The target is a TlpA disulfide reductase family protein from Thiothrix: MTEINPPLAIPELKLPDMDDKLVDIESMKGKVVVVNFWATWCPPCRREMASLENLYQETKDKNVEVIAVNVGEDTDTVFPFINSLDVIPTFAVLLDKDSSAMKRWKARSLPTTYVVNAEGKVIYRAVGGREFDHPDVVNKIQSGLASD

The starting design is an antibody Fv, numbered sequentially along each chain: VH: QVQLQQSDAELVKPGASVKISCKASGYDFTNYQTHWAKQKPEQGLEWIGYIYPRYGTIKYNEKFKGKATLTADKSSSTAYMQLNSLTSEDSAVYFCKRGTLDHWGQGTTLTVSS VL: DIQMTQSPASLSVSVGETVTITCRASENTKRFIAWYQQKQGKSPQLLVYAASFLADGVPSRFSGSGSGTQYSLKINSLQSEDFGSYYCQHNYGNLLTFGGGTRLEIK

Structure prediction before any mutation:
Amino acid sequence: MTEINPPLAIPELKLPDMDDKLVDIESMKGKVVVVNFWATWCPPCRREMASLENLYQETKDKNVEVIAVNVGEDTDTVFPFINSLDVIPTFAVLLDKDSSAMKRWKARSLPTTYVVNAEGKVIYRAVGGREFDHPDVVNKIQSGLASD
Amino acid sequence: QVQLQQSDAELVKPGASVKISCKASGYDFTNYQTHWAKQKPEQGLEWIGYIYPRYGTIKYNEKFKGKATLTADKSSSTAYMQLNSLTSEDSAVYFCKRGTLDHWGQGTTLTVSS
Amino acid sequence: DIQMTQSPASLSVSVGETVTITCRASENTKRFIAWYQQKQGKSPQLLVYAASFLADGVPSRFSGSGSGTQYSLKINSLQSEDFGSYYCQHNYGNLLTFGGGTRLEIK
């Protein structure tokens, strides 16, 4: 992951989940938020999903959230795909049907993952797939929880 | 082509331990959860837990903690379930399965008899 | 843990009839529901996943529906090969719970 220093303010992220419930990243201030941009046709996106779920399971009680933002697809495509995965994600899956969030966040390729600290600023960016449950990666993500 | 081959039926005495194997072929074993389930003839299916070899993740149904121990050998693409302190209540057919949906082993019958 | 209550426990029906089997979850399973058929002495076979999607090779006379806590499997125009046991399963959170089963017998 590439460190972003100084940390950058995040763009808007307010999108529906697969049940049409609106999720706003602003409601997650005080937590570290891992924001992942992905699509069902993206093979490296599919390969990293299990590591994102393992990260989430290890850290959800430690003020870390994981949000997977699907780019350009609808519920009828995304939901059966999610249910067919080897490891079913339990973190939030949001729908960026018109790809406007992808553009605002400048995610120019998939997968692209951002780590947002507790103050709502980007501290890391990952372009391309990786093992998000690797201890070194988990430690870097958790470093965004508190200023100290 | 996906296949899960379980070990043969076991007849064991109360108090013993048994280790049931589940050998995977036709897919990348380490990248899938292997789940286990128990089926008594008239009580249906019960989930025991899973092991995910790539990430070292193991989850148990609370009912089976202490009873079952899940392990895996990546080099032989084989999952194992050990059952300890056997009683007649452990007599059942045990299945392994790939992931949460499809591809079941053929089942292993365990009979615990004095 | 999410509990699954399946009904009816058994049905006696004739070939050609339509059957509905229901499954109630103790919590919202967000449509992470599968349905299985099991013949005596065999492993379960997947019929439906994600509440309403047919597994490959499953005849169109099978259909799944539901949301929230209530789900159903419908079998239109029963065939002789459809007799056996049926189970619902949630797979929400990579944790599994099975319904108690429904034995479908020929009348």
């Amino acid at each position: 992951m590439t460190e972003i220093n100084p940390p950058l303010a995040i763009p808007e992220l307010k999108l529906p989940d697969m049940d049409d419930k609106l999720v706003d990243i602003e409601s997650m201030k005080g937590k570290v938020v891992v924001v992942n941009f992905w699509a069902t046709w993206c093979p490296p996106c599919r390969r990293e999903m299990a590591s994102l779920e393992n990260l989430y399971q290890e850290t959800k009680d430690k003020n870390v959230e994981v949000i997977a933002v699907n780019v350009g697809e609808d519920t009828d495509t995304v939901f059966p795909f999610i249910n067919s995965l080897d490891v079913i994600p339990t973190f939030a899956v949001l729908l960026d049907k018109d790809s406007s969030a992808m553009k605002r966040w400048k995610a120019r390729s998939l997968p692209t993952t951002y780590v947002v600290n507790a103050e709502g600023k980007v501290i890391y960016r990952a372009v391309g797939g990786r093992e998000f449950d690797h201890p070194d990666v988990v430690n870097k993500i958790q470093s965004g929880l508190a200023s100290d | 082509q996906v296949q899960l081959q379980q070990s043969d039926a076991e007849l064991v005495k109360p108090g013993a331990s048994v280790k049931i194997s589940c050998k995977a072929s036709g897919y990348d074993f380490t990248n899938y959860q292997t789940h286990w389930a128990k089926q008594k003839p008239e009580q249906g299916l019960e989930w025991i837990g899973y092991i995910y070899p790539r990430y070292g993740t193991i989850k148990y149904n609370e009912k089976f903690k202490g009873k079952a121990t899940l392990t895996a050998d990546k080099s032989s693409s084989t999952a194992y379930m050990q059952l300890n302190s056997l009683t007649s209540e452990d007599s059942a057919v045990y299945f392994c399965k790939r992931g949460t949906l499809d591809h079941w082993g053929q089942g292993t019958t365990l009979t615990v008899s004095s | 843990d999410i509990q699954m209550t399946q009904s009816p426990a058994s049905l006696s029906v004739s070939v050609g009839e339509t059957v509905t089997i229901t499954c109630r979850a103790s919590e919202n399973t967000k449509r992470f529901i599968a349905w299985y058929q099991q013949k005596q002495g065999k492993s379960p076979q997947l019929l439906v996943y994600a509440a309403s999607f047919l597994a490959d090779g499953v005849p169109s006379r099978f259909s799944g529906s539901g949301s929230g806590t209530q789900y159903s499997l419908k079998i239109n125009s029963l065939q002789s090969e459809d007799f056996g046991s049926y189970y619902c399963q949630h797979n929400y959170g990579n944790l599994l719970t099975f319904g108690g089963g429904t034995r479908l017998e020929i009348k």

All structures and binding changes here come from a computational model's predictions, not from measurement.

The first step combines VH T57S with VL F32L. VH T57, in CDR-H2, has no steady target contact, while VL F32, in CDR-L1, rests against the target's F79, I82, N83 and I88. Does the pair favour predicted binding or disfavour it? It strongly disfavours it, so the starting design stays as the reference. The model cannot place the variant reliably. Leucine may cover this largely hydrophobic patch less well than a ring, though the two mutations cannot be separated.

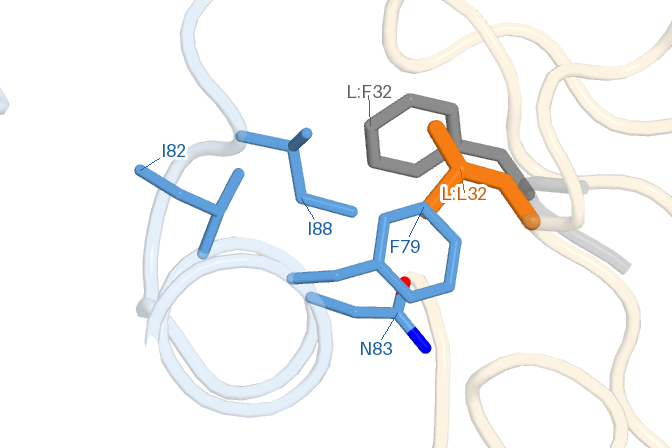
VL F32L beside target F79, I82, N83 and I88, with the old side chain gray, the new one orange and the target's residues blue. Each close-up shows one of several predicted models, with close polar atoms joined by dashes; the description keeps to bonds found in a majority of the models.

Next come VH T57I and VH T100V, the latter at a CDR-H3 residue that only grazes target I88. If I introduce both, does predicted binding go down? Yes, it drops, and no dependable pose emerges. Each mutation replaces a hydroxyl-bearing side chain with a hydrophobic one, but the sparse contacts don't explain the loss.

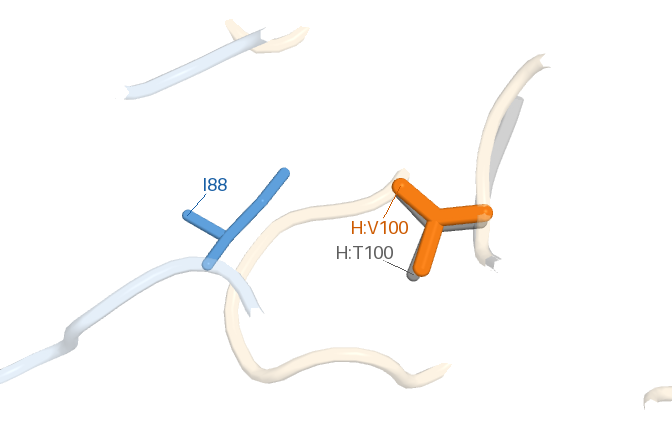
VH T100V beside target I88.

VL F32G and VL N91W remove the ring lying on target F79, I82, N83 and I88 and enlarge a CDR-L3 residue that also meets I88. Should I expect them to boost binding? No, expect a steep decline, with the binder's placement uncertain. Glycine could leave a hollow and tryptophan could crowd its neighbours, and either might be responsible.

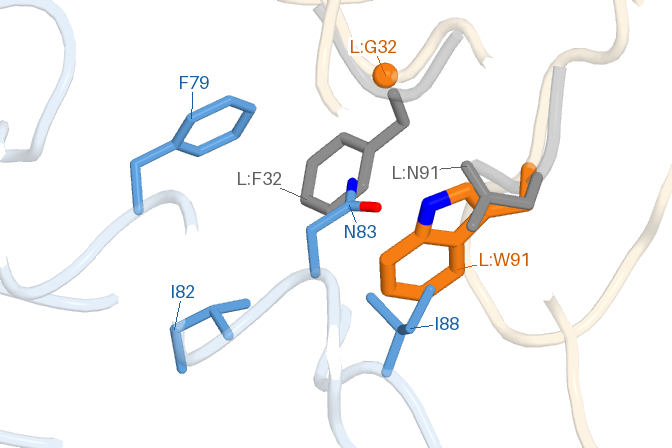
VL F32G and VL N91W, laid onto the reference pose near target F79, I82, N83 and I88.

VL N94, in CDR-L3, touches target V87 and I88 and hydrogen-bonds to the I88 backbone. What is the predicted binding outcome of VL N94D? A large reduction, with no trustworthy pose. Aspartate keeps the shape but loses the amide's hydrogen-bond donor and adds a negative charge, probably a poor match for this hydrophobic stretch of loop.

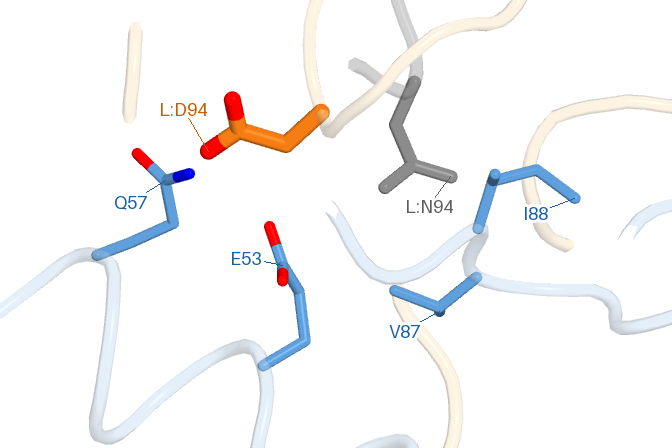
VL N94D among target E53, Q57, V87 and I88.

VL R31, in CDR-L1, forms a salt bridge with target D19 and leans on F79. Is modelled binding diminished in the VL R31L variant? Yes, diminished, and the model is unsure where the binder sits. Leucine could offer F79 a hydrophobic surface but cannot pair with D19, so the lost charge is a plausible cause.

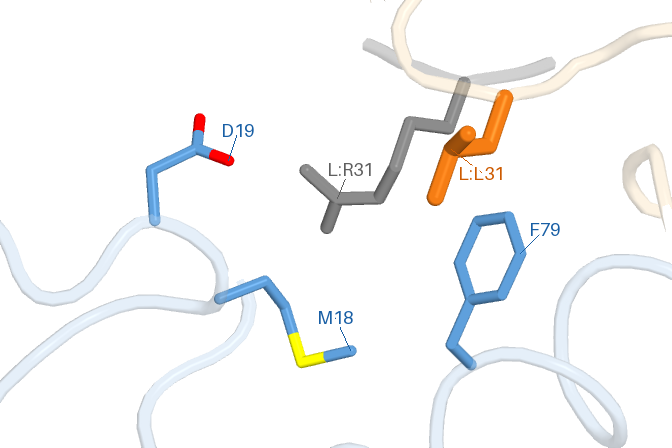
VL R31L near target M18, D19 and F79.

VL F53, in CDR-L2, lies against target P80, and VL G93, in CDR-L3, just brushes T90. Do VL F53N and VL G93A give better predicted affinity than the reference has? No, about equal affinity, and neither is kept. Asparagine still meets P80 and alanine still brushes T90, suggesting that these positions have some latitude.

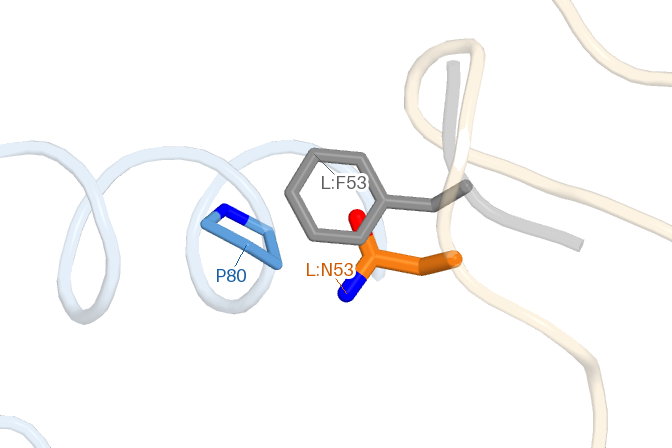
VL F53N beside target P80.

VH Y52, in CDR-H2, sits against target A50 and V87. Does VH Y52D favour modelled binding or disfavour it? It disfavours it, leaving the pose in doubt. A short, charged side chain is probably a poor substitute for a ring that reaches these nonpolar residues.

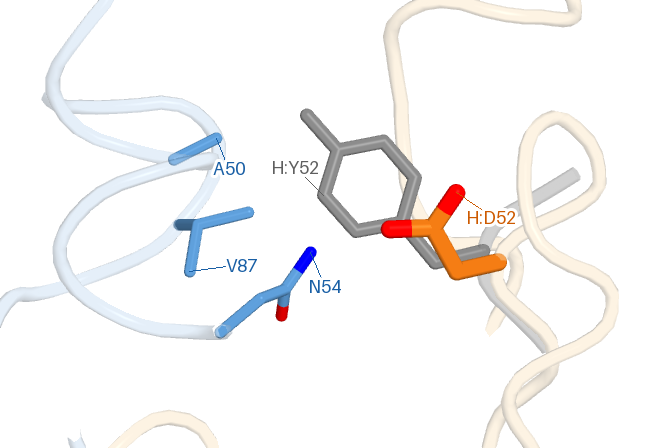
VH Y52D, laid onto the reference pose near target A50, N54 and V87.

VL F32N changes only the residue covering target F79, I82, N83 and I88. If I make this mutation, does predicted binding fall? Yes, it falls sharply, and no reliable complex results. This step isolates the position, and together with the leucine and glycine variants it suggests that the patch needs a broad hydrophobic ring.

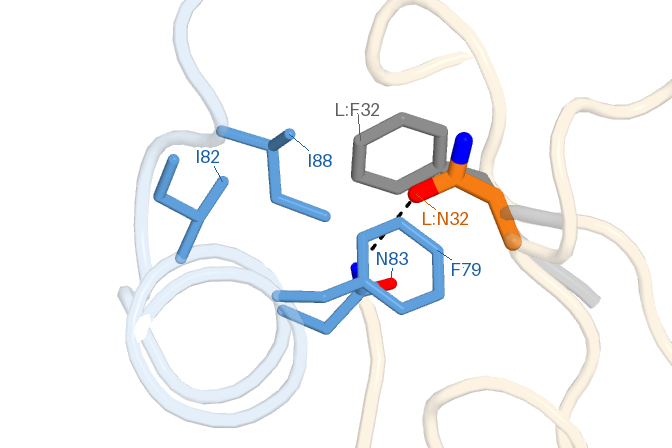
VL F32N beside target F79, I82, N83 and I88.

VH T57E adds a charge at a position with no lasting target contact, while VL N91L replaces an amide that meets target I88. Should I expect a boost in binding? No, expect a large decline, with no settled pose. Leucine may lack a useful polar group, or glutamate may be unwelcome near an acidic surface. Neither position has been changed alone, so the cause stays open.

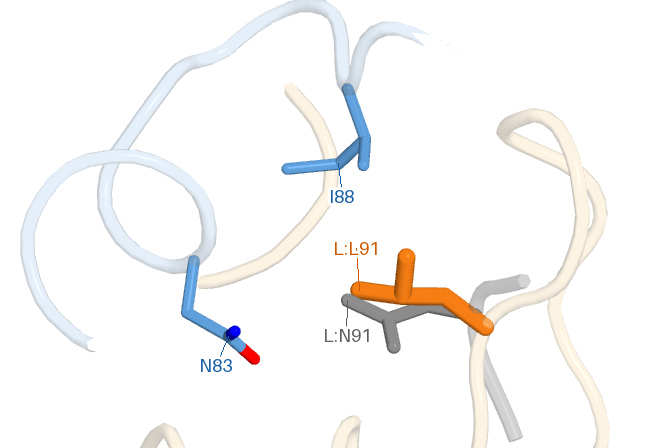
VL N91L near target N83 and I88.

VH Y55, in CDR-H2, contacts target N54 and D133 and hydrogen-bonds to E131. What does the model predict for binding with VH Y55V? An improvement, and this variant becomes the reference. Valine touches only D133 and VH Y52 loses its contact with V87, but VH R54 gains a salt bridge with D133. A smaller neighbour may help that arginine reach the acidic loop, and the tyrosine's hydrogen bond appears dispensable.

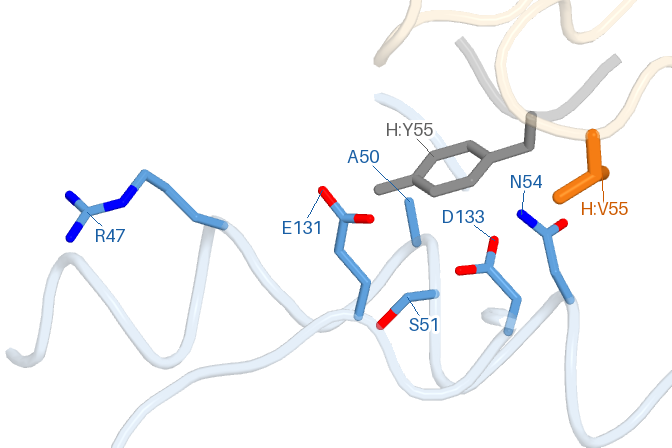
VH Y55V among target R47, A50, S51, N54, E131 and D133.

VL A50, in CDR-L2, nestles against target F79 and N83. Is predicted binding weakened by VL A50T? Yes, weakened, so the alanine stays. Yet threonine adds a contact with P80 and a hydrogen bond to N83. VL N91 and VH L101 also engage N83, and VH Y52 regains V87, while VH R54 stops packing against E131. These contacts don't readily explain the decline, though the spot may simply suit a smaller residue.

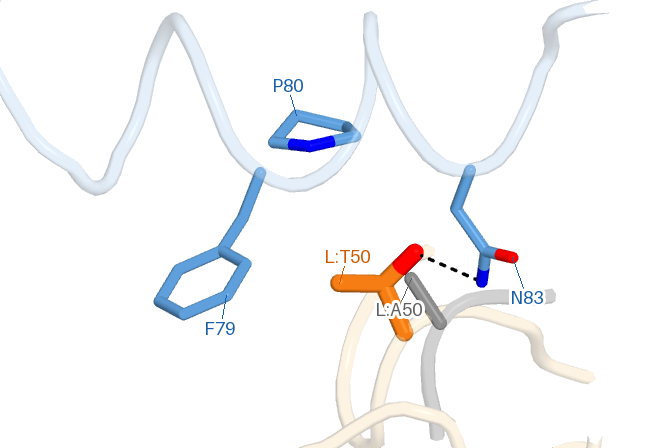
VL A50T beside target F79, P80 and N83.

In the current reference, VL K30 of CDR-L1 makes a salt bridge with target D19. Does VL K30W give better predicted affinity? No, much poorer affinity, and the binder's position becomes uncertain. Tryptophan removes the positive charge and adds bulk, either of which could hurt near D19.

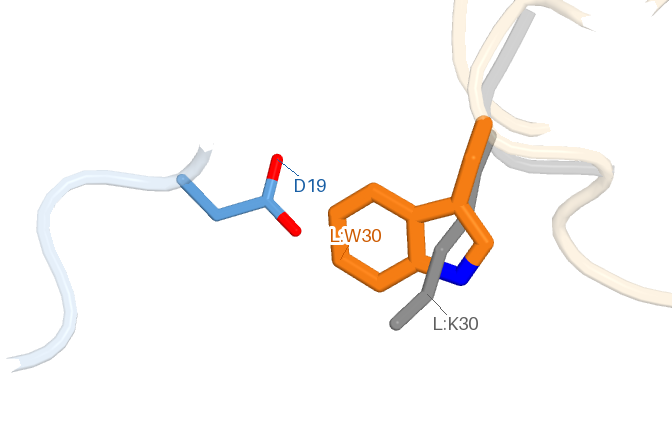
VL K30W, laid onto the reference pose near target D19.

VH Y32, in CDR-H1, rests on target D86, and VH V55 touches D133. Do VH Y32S and VH V55F together favour predicted binding or disfavour it? They strongly favour it, and both enter the reference. Serine keeps the D86 contact and adds a hydrogen bond to it, while phenylalanine reaches N54 as well as D133. Elsewhere, VH Y52 regains V87, VL F53 meets D76 and VL N91 hydrogen-bonds to N83, although VH R54 loses its packing on E131. A short hydroxyl side chain plausibly suits the D86 carboxylate, but this step cannot assign the gain to either mutation.

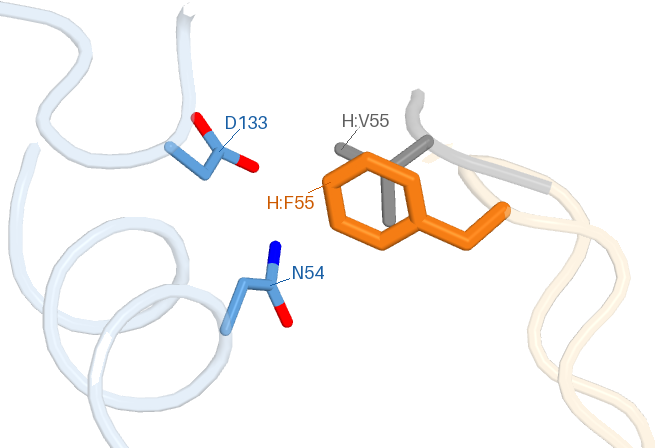
VH V55F beside target N54 and D133.

VH L101, in CDR-H3, makes only glancing contact with target N83 and S84. If I introduce VH L101F, does modelled binding go down? Yes, it drops steeply, and the leucine is retained. The ring settles against S84, but VH Y52 loses V87 and VL N91 loses its hydrogen bond to N83. The extra bulk probably shifts the binder enough to disturb both chains' contacts.

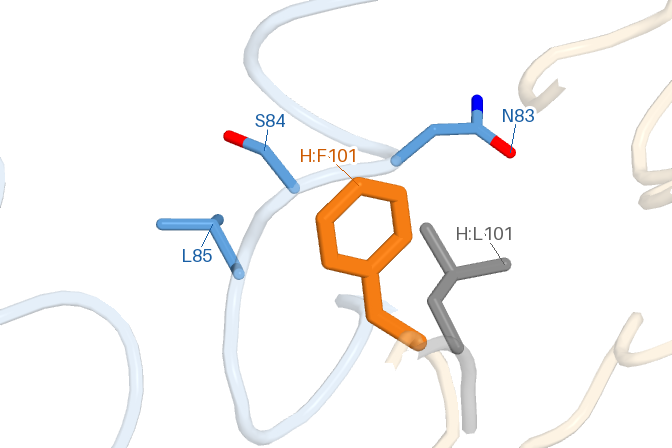
VH L101F near target N83, S84 and L85.

VH F55 lies against target N54 and D133. Should I expect VH F55I to boost binding? Yes, a boost is predicted, and the mutation is kept. Isoleucine holds N54 but leaves D133. VH N31 gains a hydrogen bond to the target's R47 backbone, VH Y52 meets A50, and VH R54 packs against E131 again. In exchange, VH Y52 loses a hydrogen bond to N54 and VL F53 leaves D76. With valine beating tyrosine and isoleucine beating phenylalanine, a compact, branched side chain seems to let the surrounding residues fit better.

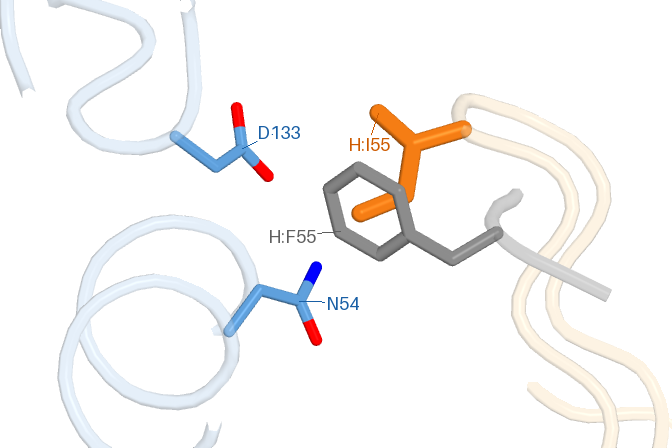
VH F55I beside target N54 and D133.

The best design carries VH Y32S and VH Y55I, has a confidently modelled interface, and is predicted to bind far better than the start: VH: QVQLQQSDAELVKPGASVKISCKASGYDFTNSQTHWAKQKPEQGLEWIGYIYPRIGTIKYNEKFKGKATLTADKSSSTAYMQLNSLTSEDSAVYFCKRGTLDHWGQGTTLTVSS VL: DIQMTQSPASLSVSVGETVTITCRASENTKRFIAWYQQKQGKSPQLLVYAASFLADGVPSRFSGSGSGTQYSLKINSLQSEDFGSYYCQHNYGNLLTFGGGTRLEIK

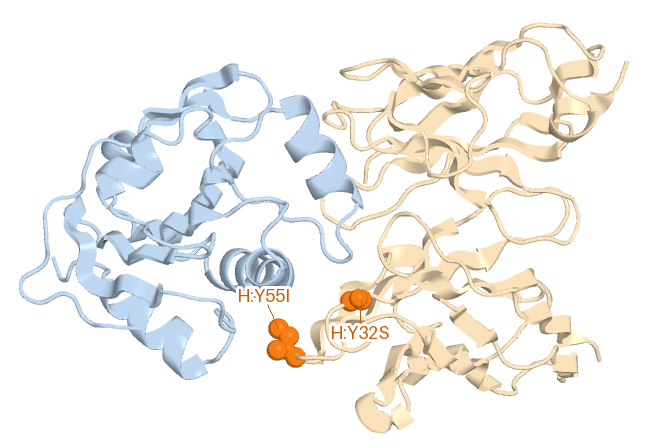
The whole final complex, with the target pale blue, the binder pale orange and the side chains that differ from the start as orange spheres.

For this target, the predictions favour an aromatic ring at VL 32 over the patch formed by F79, I82, N83 and I88, with a small alanine nearby at VL 50. They favour a neutral amide at VL 94 for the I88 backbone. Asparagine at VL 91, which hydrogen-bonds to N83, also looks worth keeping, though it was never changed alone. Positive residues at VL 30 and 31 fare better than the hydrophobic replacements tried, even though their salt bridges to D19 are absent from the final model.

On the VH side, the predictions favour tyrosine at 52 against target A50 and V87, and a branched hydrophobic residue at 55 beside N54. The acidic residues have polar partners in the best design: VH R54 pairs with E131 and D133, while VH S32 and R98 engage D86. The changes to avoid are aspartate at VH 52 or VL 94, loss of the VL 32 ring, and added bulk at VL 50 or VH 101, where new contacts come with weaker predicted binding.